# Tuning a minibinder against thiamine-phosphate pyrophosphorylase

The starting design is a 77-residue minibinder that rests its second and third helices on a largely helical patch of thiamine-phosphate pyrophosphorylase from Pseudomonadota.

Target sequence: MAVRHPISARALPTLWLMTDERMGEGLWAALAALPRGSGVVFRHFATPEAARIATFNRIAKLARRRGLVLVKPGGDRQPVRLGAAHSVREGMAARRAGADAVLVSPVYPTRTHPGARALGPIRAAQIARAVGLPAIALGGVTAHRFRLLKRLGFAGWAAIDGLTPRSAATD

Starting binder: DREDDAGIIPRQTDFFRRNFDDPELADRFERQAEIMFEHARIISGGADSIADFPDDVYEDFKDALAGLFEEFLEEAQ

Modelled complex:
Amino acid sequence: MAVRHPISARALPTLWLMTDERMGEGLWAALAALPRGSGVVFRHFATPEAARIATFNRIAKLARRRGLVLVKPGGDRQPVRLGAAHSVREGMAARRAGADAVLVSPVYPTRTHPGARALGPIRAAQIARAVGLPAIALGGVTAHRFRLLKRLGFAGWAAIDGLTPRSAATD
Amino acid sequence: DREDDAGIIPRQTDFFRRNFDDPELADRFERQAEIMFEHARIISGGADSIADFPDDVYEDFKDALAGLFEEFLEEAQ
């Protein structure tokens, strides 16, 4: 049985943008504001197939030009296989399925999912430690909050609409 | 009372030791709970006891530990 080699925390993008239809035209400004070497997770599951392909291709062209790492969950030959972890059990299942890294979520309360119970940084860090893969913190995470999460062993963090830089010139 | 929580990790570890015939389960719980305490110390700026955690760190630690307890209880059943 072939086992994928885990990607080290140093090789993995530190900042990730989670994209979907709710971003509208703000998607392009968010992508343009990402530092070189950042990750992008293309989601857009509610978009019809032809439009989804066209949008993916536009993002891929931009990602190549700006040095971004583009991931399409469930796609073949991805540069990084990302799993989801809301618990140790879920994260271990993702590891067994061949994930290179896990998105641990939701760490903090978010506007986009106000009814979802946040893990908190301590629980999220325990999940990341127990799973034993490079971990990316998702859900209410900001650059400021990531400084603390990094001390707890997180390799990176992910932003969704409303948590990315607000302009091309960044704040 | 935060002072009562000084023994919370030993008490919860003992719960698993007494109620399940699986000493490795209890040991694994204790290790994970102590990792959570260690993380709480880091984000509290190095507080040495639960009683000294800032209010938000204390609440996060208690919630995290409760989640861990529930997870191990589910595993044991």

Helix 2 supplies most of the packing. The binder's M36 lies against target I122, R123 and Q126, its H39 against A125 and L152, and its I43 against I122, L148 and L152. Binder I35 leans on target R129, I42 meets R151 and L152, and Q32 hydrogen-bonds to Q126. From helix 3, A64 touches target I122 and R123, while E71 forms a salt bridge with that same arginine.

All structures and binding effects here are inferred by computation, not observed. Each mutant is built on the best design so far, the baseline, and every mutation is in the binder.

## Helix 3 and target R123

Checked in silico, D63Y/A64Q looks like a large downgrade. The small A64 sits directly against target I122 and R123, while D63 only grazes target R117. The mutant has no reliable pose. Glutamine may be too large for alanine's space, but the tyrosine could also be responsible.

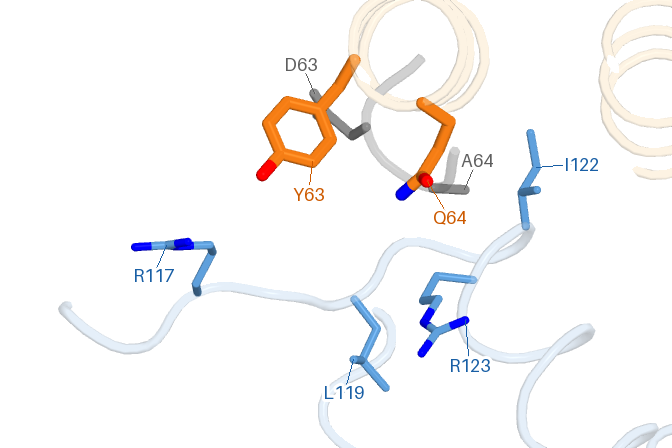
D63Y/A64Q beside target R117, L119, I122 and R123, with old side chains in gray, new ones in orange and target residues in blue. Here and below, any dashes link polar atoms that lie close in one sampled model; the text goes by what most predictions agree on, which may be fewer bonds.

With E71I/E74L in place, predicted binding falls sharply, and the binder's position becomes uncertain. E74 has no lasting contact with the target, so the likelier cause is the loss of E71: isoleucine cannot pair with the positive charge of target R123.

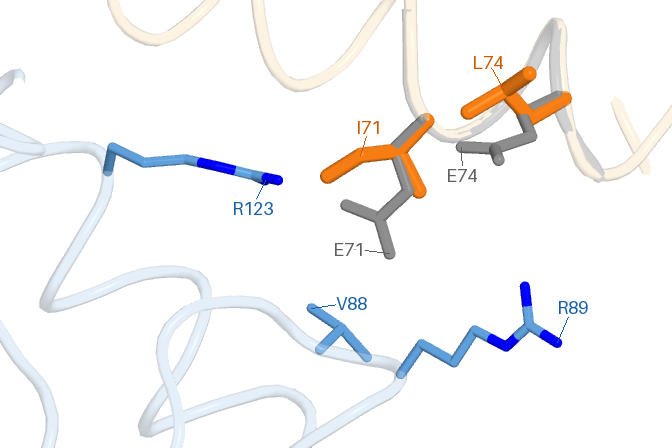
E71I/E74L, overlaid on the baseline pose, near target V88, R89 and R123.

## Helix 2 and target L152

Next comes H39F/I42F, a large predicted improvement and the new baseline. F39 keeps the histidine's contacts with target A125 and L152 and also reaches Q126 and R129. A nonpolar ring plausibly suits this surface, where even arginine offers a hydrocarbon stem. F42 still lies against target R151, but gives up the backbone hydrogen bond to it and the contact with L152.

On helix 3, D60 now settles against target P121 and I122, and E70 gains a salt bridge with target R117. The phenylalanines arrive together, so neither can claim the gain alone.

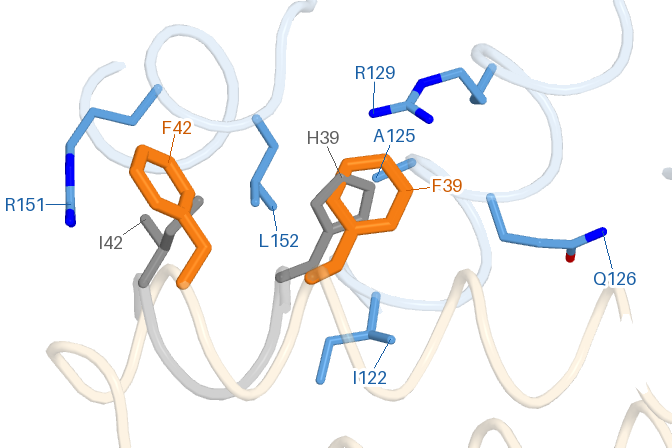
H39F/I42F with target I122, A125, Q126, R129, R151 and L152.

## Charges and packing across both helices

After E71M, predicted affinity drops steeply, and no convincing complex emerges. Methionine has roughly the reach of glutamate but no charge, so this single mutation suggests that target R123 needs a polar partner here.

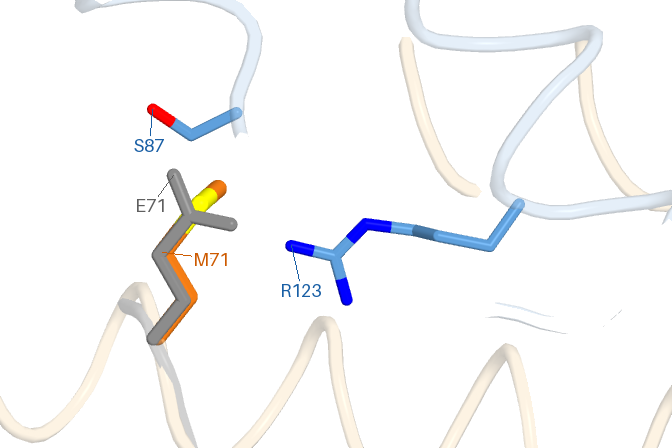
E71M, overlaid on the baseline pose, near target S87 and R123.

Relative to the baseline, F39Q is expected to bind far worse. The ring spans target A125, Q126, R129 and L152, and a flexible, polar glutamine is presumably a poor substitute for that broad face. The mutant's own contacts cannot be assigned reliably.

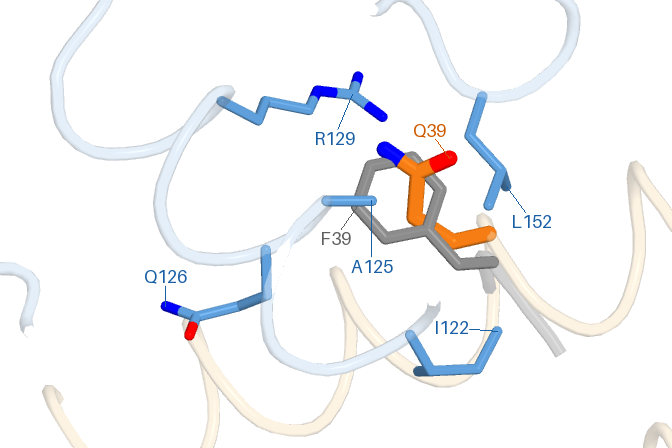
F39Q among target I122, A125, Q126, R129 and L152.

Evaluating D60W/E70A suggests much poorer predicted binding, with no settled placement. Tryptophan puts a bulky ring where the short D60 meets target P121 and I122, and alanine cannot keep E70's salt bridge to target R117. Crowding, lost charge or both could be the cause.

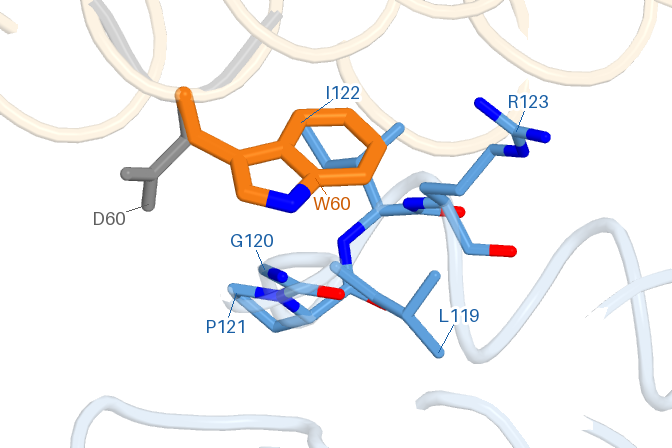
D60W, overlaid on the baseline pose, near target L119, G120, P121, I122 and R123.

## The patch at target I122, L148 and L152

A computational check of I43R points to a major downgrade. Isoleucine sits against the target's nonpolar I122, L148 and L152, whereas the arginine mutant finds no dependable fit. Pushing a long, charged side chain into that patch is probably costly.

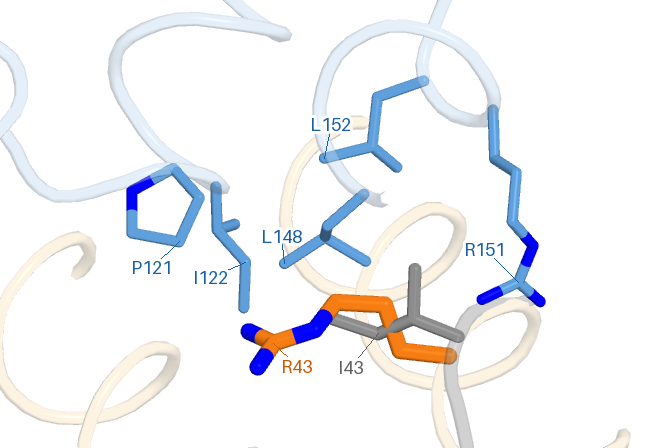
I43R, overlaid on the baseline pose, near target P121, I122, L148, R151 and L152.

With I43M/E75D, modelled binding also falls a long way, leaving the pose unresolved. Both swaps are conservative, but I43 is well packed while E75 only brushes target R89. This hints that isoleucine's branched shape matters, though the two mutations are not separated.

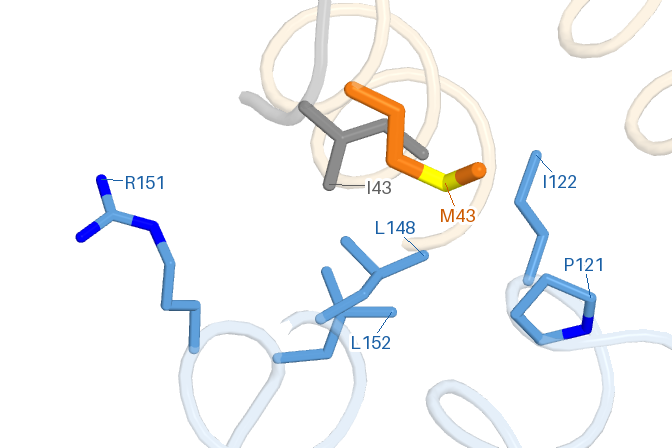
I43M with target P121, I122, L148, R151 and L152.

F39L/I43Q comes out as a large predicted regression, without a trustworthy pose. Leucine offers less surface than the ring, and glutamine brings a polar amide to the nonpolar patch. Both original residues touch target L152, so packing there may suffer twice.

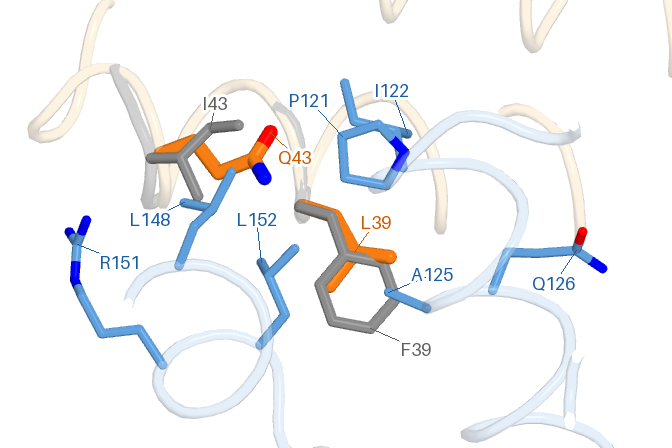
F39L/I43Q, overlaid on the baseline pose, near target P121, I122, A125, Q126, L148, R151 and L152.

## Along the face of helix 3

Following G67P, computed affinity decreases greatly, and the binder cannot be placed with confidence. G67 makes a backbone hydrogen bond to target R123. Proline adds bulk and lacks the backbone NH that a helix relies on, so it may distort this stretch.

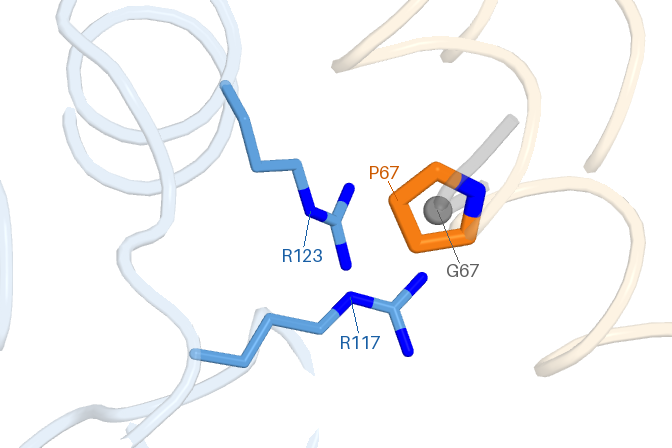
G67P beside target R117 and R123.

Compared with the baseline, D1S/D63N is predicted to bind better, and both mutations are carried forward. D63 has no stable target contact in this baseline, but N63 hydrogen-bonds to the backbone of target L119. Unlike aspartate, asparagine can donate a hydrogen bond, which may explain the new contact. Binder D60 also gains a hydrogen bond to the backbone of target I122. Position 1 makes no lasting contact either way, so N63 is the likelier contributor, though it is not tested alone.

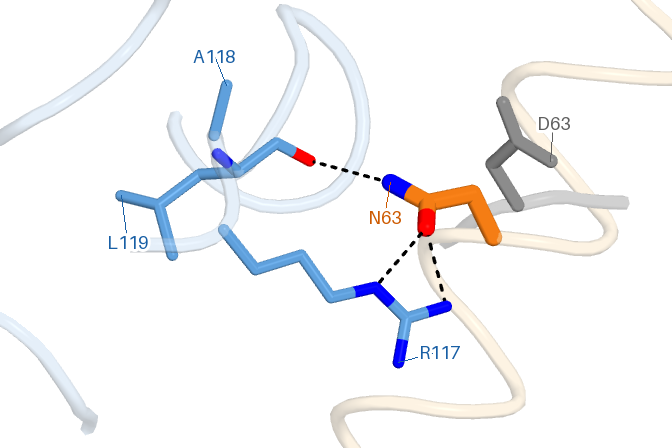
D63N beside target R117, A118 and L119.

Modelling E71Q suggests poorer predicted binding. The salt bridge to target R123 becomes a hydrogen bond, packing against target V88 disappears, and D60 loses its bond to the target's I122 backbone. A new salt bridge between binder E75 and target R89 apparently does not compensate. The setback is milder than with methionine, consistent with a polar group helping and a negative charge helping more.

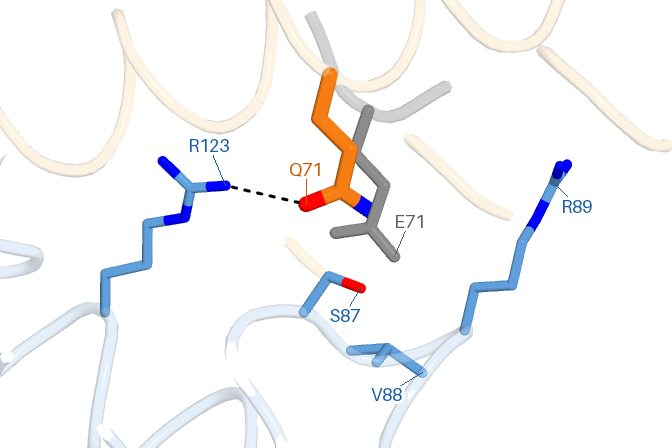
E71Q with target S87, V88, R89 and R123.

## In and around the contact surface

Checked computationally, E34N looks like a wash and is not kept. Neither side chain engages the target steadily. The bond from binder N63 to target L119 disappears with no clear penalty, a caution against leaning too hard on any one modelled hydrogen bond.

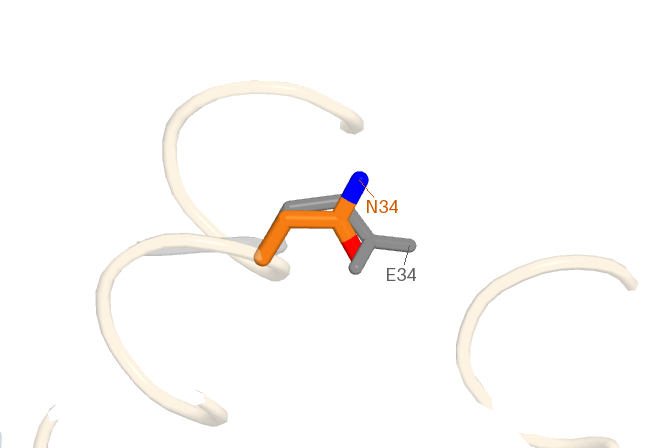
E34N, with no target residue close enough to draw.

Once A40M/I43M is in place, predicted binding falls heavily and no clear pose remains. A40 only just reaches target I122, so methionine may crowd that spot, while I43M again reshapes the contact with target I122, L148 and L152. Both mutants containing I43M fare badly, but each carries a second mutation.

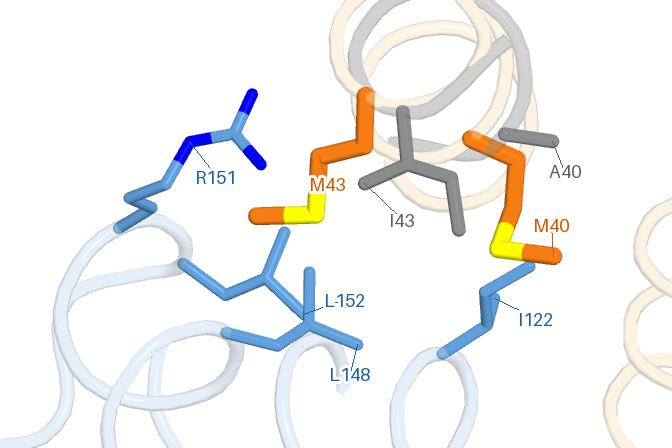
A40M/I43M, overlaid on the baseline pose, near target I122, L148, R151 and L152.

Q12L registers as a predicted improvement and joins the baseline. This helix 1 position has no regular target contact before or after, although binder Q32 now packs against target Q126 as well as hydrogen-bonding to it. The contacts do not explain how the leucine helps.

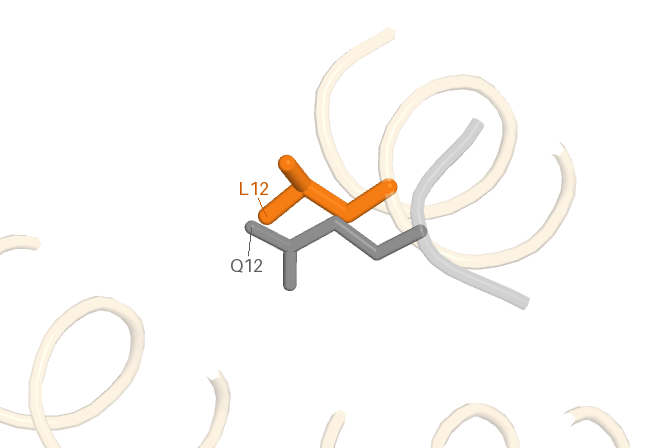
Q12L, with no target residue near enough to show.

## The whole interface

The best design carries D1S/Q12L/H39F/I42F/D63N. It has a confidently modelled interface and is predicted to bind far better than the start.

Final binder: SREDDAGIIPRLTDFFRRNFDDPELADRFERQAEIMFEFARFISGGADSIADFPDDVYEDFKNALAGLFEEFLEEAQ

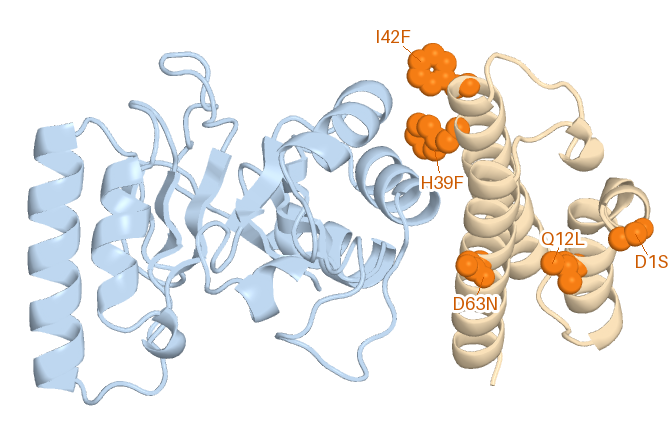
The final complex, with the target in pale blue, the binder in pale orange and side chains that differ from the start as orange spheres.

The predictions favor a nonpolar face on helix 2, laid over the target's I122, A125, L148 and L152 and the neighboring arginines. That means I35, M36 and the branched I43, together with phenylalanines at 39 and 42, while the polar Q32 meets target Q126.

On helix 3, they favor glutamates at 70 and 71 to pair with target R117 and R123, with the firmest evidence for E71. Short polar residues, D60 and N63, suit the target backbone from L119 to I122, and positions 64 and 67 appear best left small.

They argue against neutralizing E71, putting glutamine at 39, introducing charge at 43 or placing proline at 67. With less certainty, because those mutations come in pairs, they also discourage methionine or glutamine at 43 and extra bulk at 40, 60, 63 or 64.